Substitutions in a minibinder against a MoaD/ThiS family protein

The target was a MoaD/ThiS family protein from Bacillota.

Target sequence: MAKVKFLPPLNQKTTKELFEIEADTLLELCLLLMEKFRLPNTLFFSPCGGLSKDIVILVNRRNAHTLKGLETDLNQDTEVLVMRYFVGG

Starting minibinder: HRVRMRLGMKGLPPSEYAEFEVEGGELRQLKKPEDPRLQEAFEILGDIFLAHYERFRELVPADDEAALRRFVRAFRDFADDILRSLLQ

The predicted pose of the binder on its target:
């Protein structure tokens, strides 16, 4: 099971606790998080089918965009940080 | 362009703050705290900074120095909350 932590301020809408969840890919993880925390799909996904520009996800301390994006593989040793992109208005 | 920043959080003595330099899209840590747990948190904070900086660079022209300074200033405030969460 991958270890997941939401960072502020997103963790105010979800949870501040580290938790574990079973997912084989980042796409599957995002879908499970949407269901578990009742989050809108526009938080995670762009209209074009990739990760939203409003979300930043680190998989084992690396930006998911530099890996395989939504196709990035996860396993029981994987640590995932999920946060919103903070720059802008 | 070169930007230096000191990152820390409320309640941390200034001697334990980290110093970073951003130049040409690369991040360099100039000063490390002695506490190993704090060192790891600042390393993760650096990874977080780069992920946000990569997005910033997609959205803002490279020669907009004022936007870069606003980004760094805003990230400094964001970093306090992030560090507190990472050390929890």

All structures and binding outcomes described here were computed, and none was measured.

The first mutant carried D47E, R55A and F56Y in the binder's first helix and was expected to be a weaker binder than the starting design, which served as the reference. Asp47 had formed a salt bridge with target Arg61, which the longer glutamate only grazed. Ala55 still lay against target Tyr85 but lost arginine's hydrogen bonds to target His65 and the Lys53 backbone. Tyr56 also lost the backbone hydrogen bond from this position to target Tyr85. These losses may have added up, and the reference was kept.

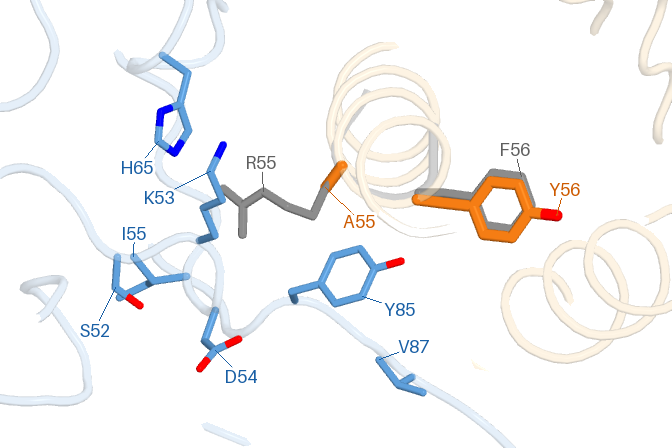
R55A and F56Y near target Lys53, His65 and Tyr85, with old side chains in gray, new ones in orange and target residues in blue. The close-ups each come from a single predicted structure, whose polar contacts are dashed; the description keeps to bonds found in a majority of the models.

With E54A, F78L and S85N, predicted binding was about unchanged, and the reference stayed. Ala54 gave up a hydrogen bond to target Asn63. In the second helix, Leu78 preserved the hydrophobic contact with target Phe86, while Asn85 touched target Leu7 as well as Pro8 and made a backbone hydrogen bond to target Lys5.

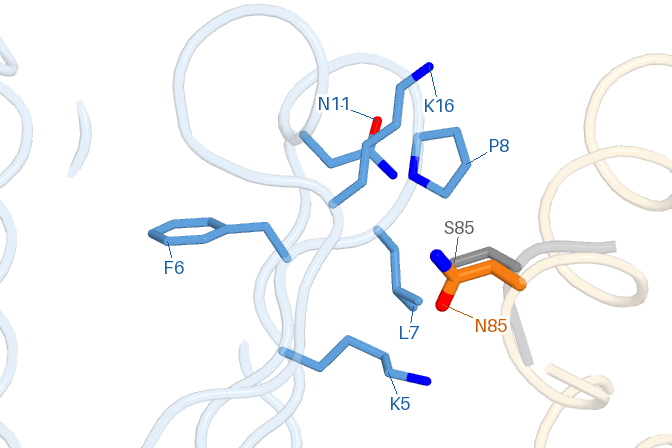
S85N beside target Lys5, Leu7 and Pro8.

Pairing F78L with S85K gave what was expected to be a weaker binder, which was set aside. Lys85 reached beyond serine's contact with target Pro8 and hydrogen-bonded to the target Lys16 backbone, but binder Ile48, Phe71 and Ile82 lost some packing. Since the previous mutant had tolerated F78L, suspicion fell on the long, positive side chain placed near target Lys5 and Lys16.

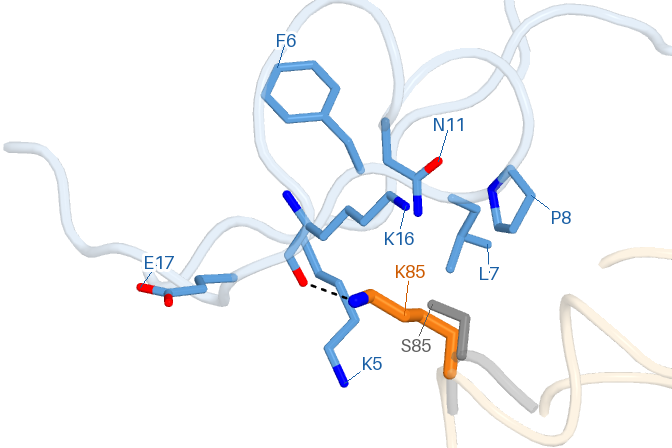
S85K with target Lys5, Pro8 and Lys16.

R55E, A74R and I82V together made little predicted difference and were not adopted. Glu55 lost arginine's hydrogen bonds but still rested on target Tyr85, suggesting that those bonds were dispensable. Arg74 touched target Phe86 as alanine had, and the shorter Val82 kept target Leu7 while losing Pro8.

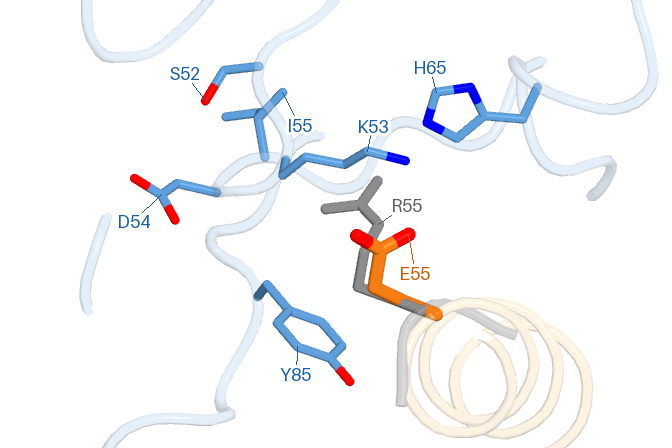
R55E near target Lys53, Asp54 and Tyr85.

The mutant bearing I44Y and F71V was expected to be a weaker binder, so the reference held. Tyr44 retained isoleucine's contact with target Arg61, reached target Leu81 and hydrogen-bonded to target Glu79. Val71, however, barely reached target Phe86 and Val87, which the phenylalanine ring had covered. Losing that hydrophobic cover may have outweighed the gains.

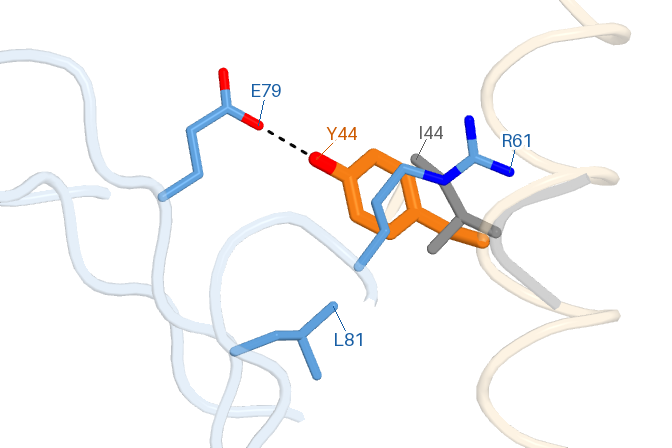
I44Y among target Arg61, Glu79 and Leu81.

Next came E54F, F56L and Q88E, which left expected binding much the same and were not kept. Phe54 lost the hydrogen bond to target Asn63, Leu56 lost the one to target Tyr85, and Glu88 gave up a faint contact with target Lys16. None of these interactions appeared essential.

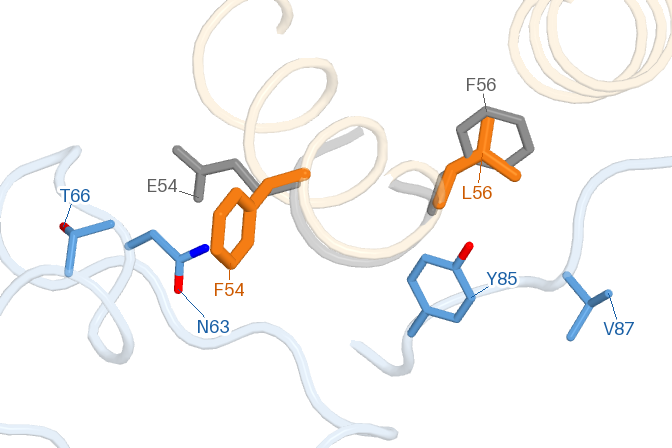
E54F and F56L near target Asn63 and Tyr85.

F56W with F71L was likewise expected to bind about as well as the reference, which remained in place. Leu71 only brushed target Phe86 and Val87. Trp56 traded the hydrogen bond to target Tyr85 for packing against target Phe86 and a hydrogen bond to its backbone, so the larger ring may have replaced the cover lost at position 71.

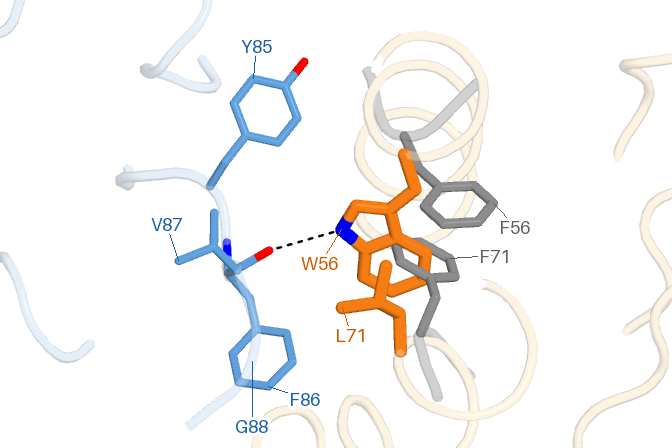
F56W and F71L around target Tyr85, Phe86 and Val87.

A much weaker binder was expected from A51D, F71I and D81M, and all were discarded. Ala51 had sat against target Asn63. Aspartate hydrogen-bonded to that residue and to target Tyr85, but it put a charge close to hydrophobic target side chains, where shedding water could be costly. Ile71 hardly touched target Phe86, this time without a tryptophan to compensate. Met81 kept the contact with target Pro8.

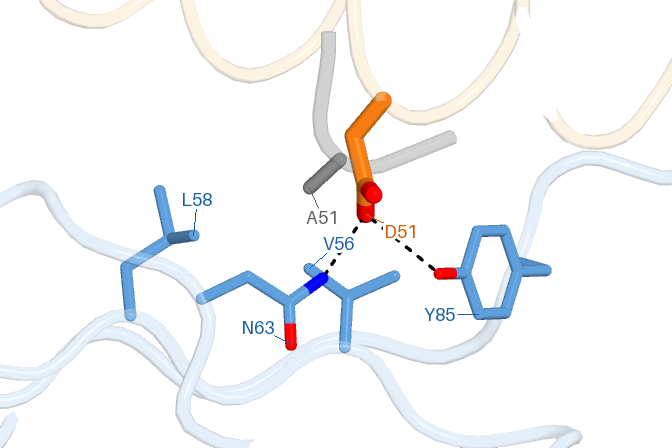
A51D among target Val56, Leu58, Asn63 and Tyr85.

The combination of E34D, E40R and A74R was expected to be a stronger binder and became the reference. Position 34, in a loop, had no steady target contact before or after. Arg40 formed a salt bridge with target Glu79, where glutamate had made no lasting contact, although it also lay near the like charge of target Arg61. Arg74 added a hydrogen bond to the target Phe86 backbone, and binder Arg55 gained a salt bridge with target Asp54. A74R had already appeared in a neutral mutant without that hydrogen bond, so its share of the gain was uncertain.

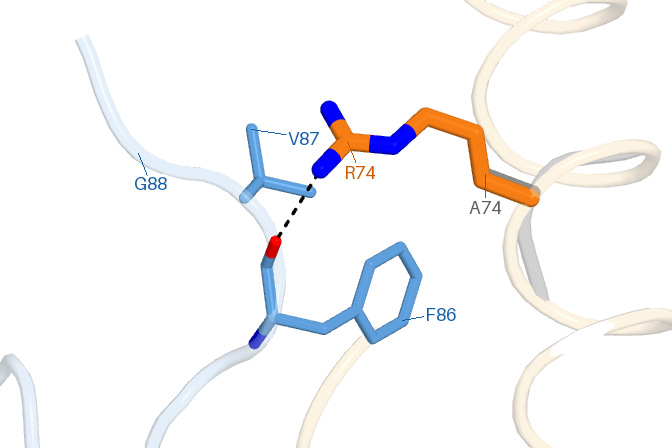
A74R beside target Phe86, Val87 and Gly88.

On this new reference, L59F, F75M and L86E produced what was expected to be a much weaker binder, and they were dropped. Phe59 swapped a faint contact with target Tyr85 for one with target Lys53, and Met75 still met target Phe86. Glu86 replaced a light touch on target Leu7 with a salt bridge to target Lys5, but binder Asp81 and Ile82 lost their packing on the target's Leu7–Pro8 patch. An exposed ion pair may have been poor compensation.

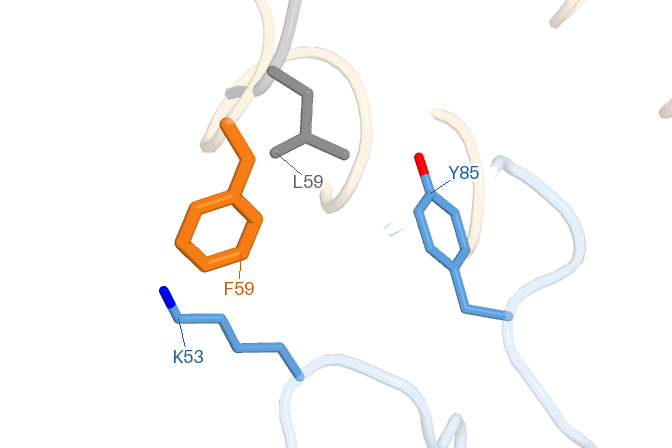
L59F near target Lys53 and Tyr85.

The mutant with I48P, R74Q and I82L was also expected to be a much weaker binder and went no further. It could not be placed reliably on the target, so its contacts were unknown. In the reference, Ile48 lay against target Met83, Arg74 against target Phe86, and Ile82 against target Leu7 and Pro8. Proline was the likeliest cause, because it lacks the backbone NH needed within a helix.

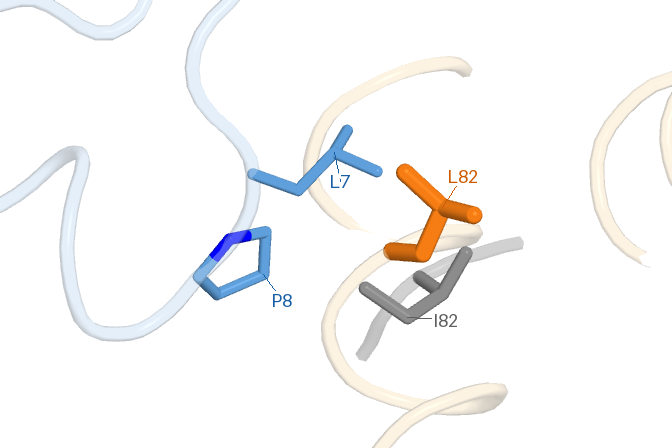
I82L near target Leu7 and Pro8, with the mutant laid onto the reference's pose.

Expected binding hardly moved with F56Y, F78L and S85A, so the reference stood. Tyr56 again lost the hydrogen bond to target Tyr85, and Leu78 again maintained contact with target Phe86. Ala85 stayed on target Pro8 and gained a backbone hydrogen bond to target Lys5, suggesting that serine's hydroxyl was unnecessary.

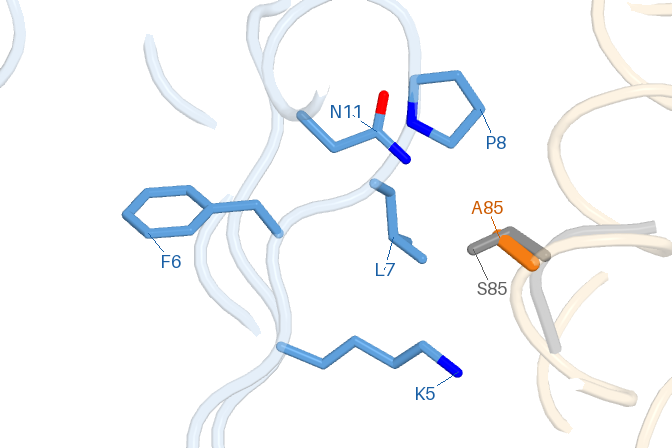
S85A next to target Lys5, Leu7 and Pro8.

When E58M and S85F were combined, the result was expected to be a much weaker binder and was rejected. Met58 lost the salt bridge that Glu58 made with target Lys53 in the reference. Phe85 spread across target Lys5, Leu7 and Pro8, while binder Asp81 lost its contact with that proline. As with lysine, a large side chain here may have disturbed the seating of the helix.

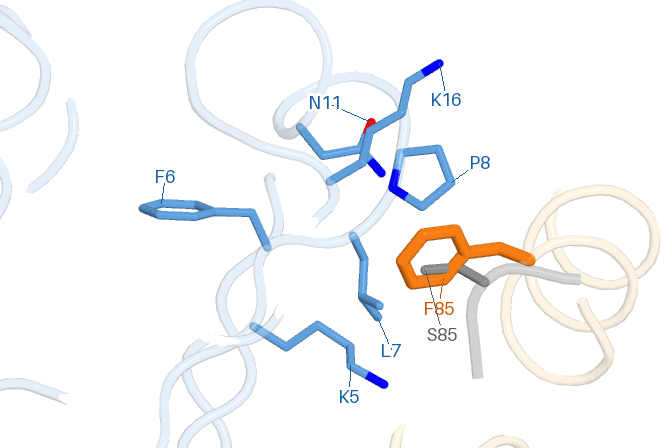
S85F against target Lys5, Leu7 and Pro8.

H52N, E58M and L59A yielded neither a stronger nor a weaker binder in the predictions, and the reference was retained. Asn52 lost histidine's contact with target Val56 but stayed against target Tyr85 and Phe86, hydrogen-bonding to the latter's backbone. Ala59 lost a marginal contact with target Tyr85, and Met58 rested on target Lys53 without a salt bridge. This tolerance of E58M pointed toward S85F as the previous mutant's main problem.

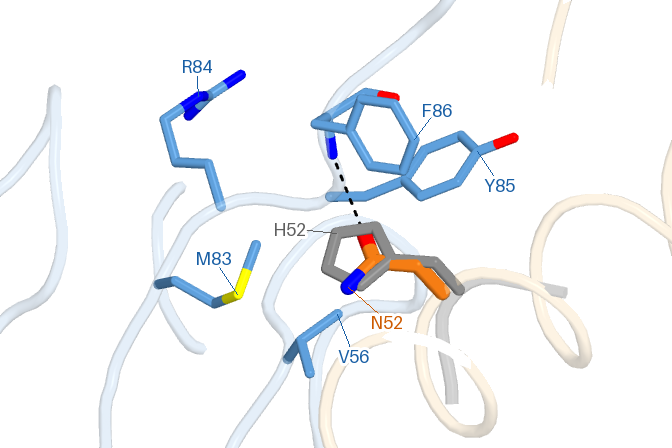
H52N among target Val56, Tyr85 and Phe86.

A mutant with L59F, R74K and F78Y was expected to be a comparable binder and was not carried forward. Phe59 had no steady target contact. Lys74 stayed on target Phe86 but lost the hydrogen bond to its backbone, while Tyr78 kept the ring contact with that residue and added a hydrogen bond to the target Pro8 backbone. The tolerance of L59F suggested that F75M or L86E lay behind the earlier large loss.

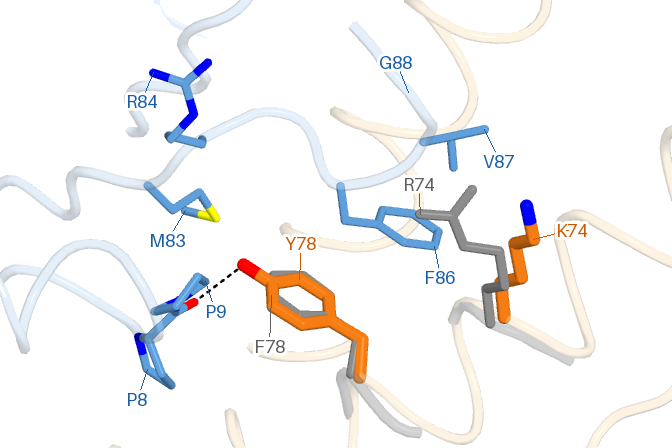
R74K and F78Y near target Pro8 and Phe86.

For E58Y with F75I, the expectation was a weaker binder, leaving the reference as it was. Tyr58 lost the salt bridge to target Lys53, although an earlier mutant had managed without it. Ile75 still touched target Phe86. Both mutants that replaced Phe75 fared poorly, hinting that its ring fitted best, though neither tested that alone.

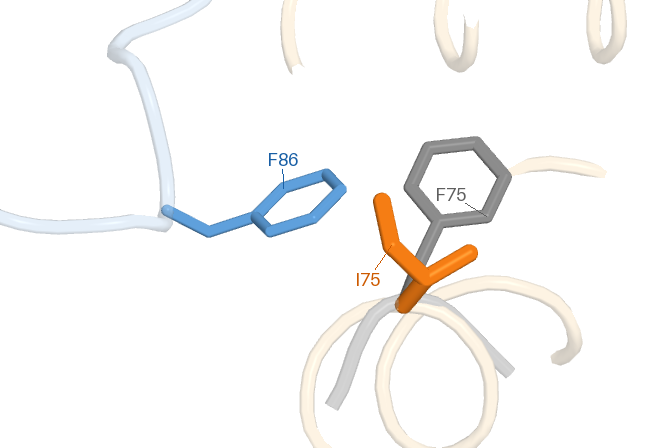
F75I beside target Phe86.

F78M and I82L brought no clear change in expected binding and were not taken up. Met78 took over the contact with target Phe86, and Leu82 kept target Leu7 and Pro8 while reaching target Met83. Both positions seemed to accept several hydrophobic shapes, which further implicated proline in the I48P mutant.

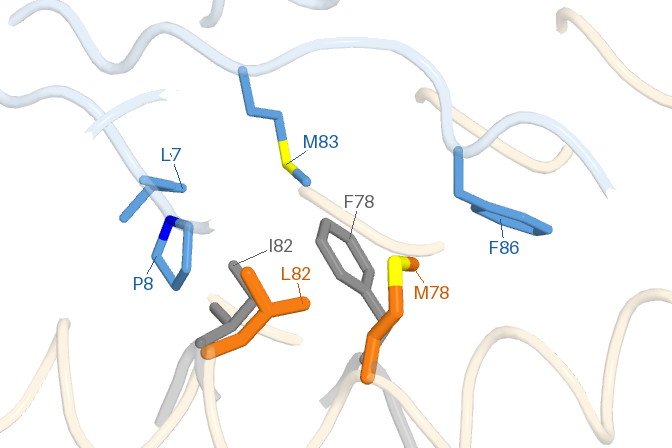
F78M and I82L with target Leu7, Pro8, Met83 and Phe86.

The mutant carrying E16D and V72K was expected to be a stronger binder and replaced the reference. Neither loop position 16 nor position 72 in the second helix had a steady target contact before or after. Elsewhere, binder Leu59 settled onto target Tyr85, and binder Arg55 lost its salt bridge with target Asp54. These contacts did not clearly explain the gain.

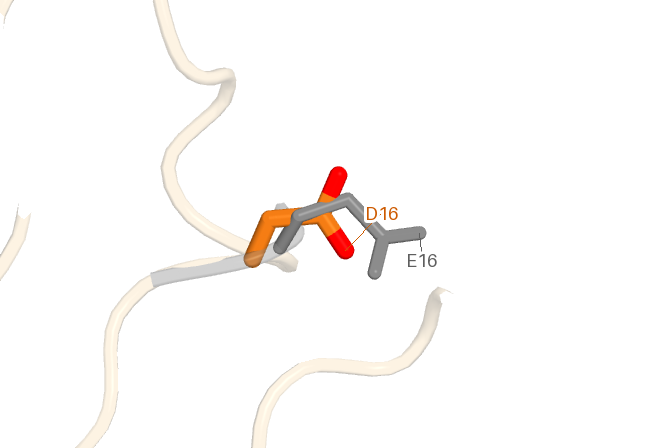
E16D, with no target residue close enough to be drawn.

This mutant was the best overall. It carried E16D, E34D, E40R, V72K and A74R, had a confidently predicted interface, and was expected to be a much stronger binder than the starting design.

Final minibinder: HRVRMRLGMKGLPPSDYAEFEVEGGELRQLKKPDDPRLQRAFEILGDIFLAHYERFRELVPADDEAALRRFKRRFRDFADDILRSLLQ

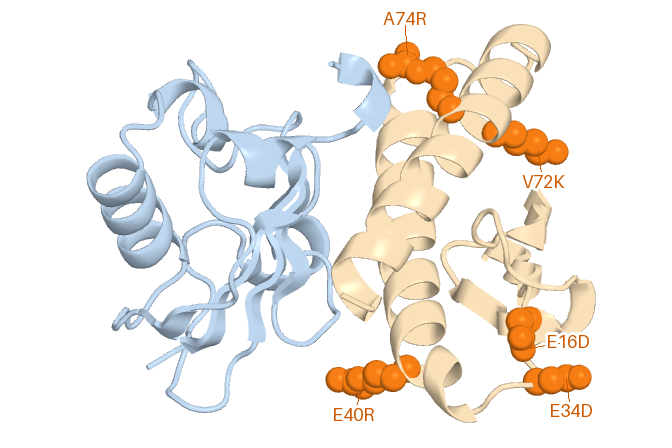
The final complex, with the target in pale blue, the binder in pale orange and side chains that differ from the start as orange spheres.

The predictions favored a binder that enclosed target Phe86, with phenylalanine at positions 71 and 75, a sizeable hydrophobic residue at 78, and Arg74 reaching the target backbone, although lysine was tolerated there. Binder His52, Arg55, Phe56 and Leu59 met the neighboring target Tyr85, and each could be replaced in some combination. Around target Arg61, the favored design kept acidic Glu43 and Asp47 with hydrophobic Ile44, while Arg40 paired with target Glu79. It also kept Ile48 on target Met83 and a small Ala51 against target Asn63. At target Leu7 and Pro8, the predictions favored a hydrophobic residue at binder position 82 and a compact one, such as serine, alanine or asparagine, at 85.

The changes to avoid, judging from the predictions, were proline at 48, lysine or phenylalanine at 85, and a smaller residue at 71 without compensating cover. Acidic residues at 51 and 86 and replacements for Phe75 were also suspect. Because every mutant combined substitutions, these preferences remained inferences about the individual positions.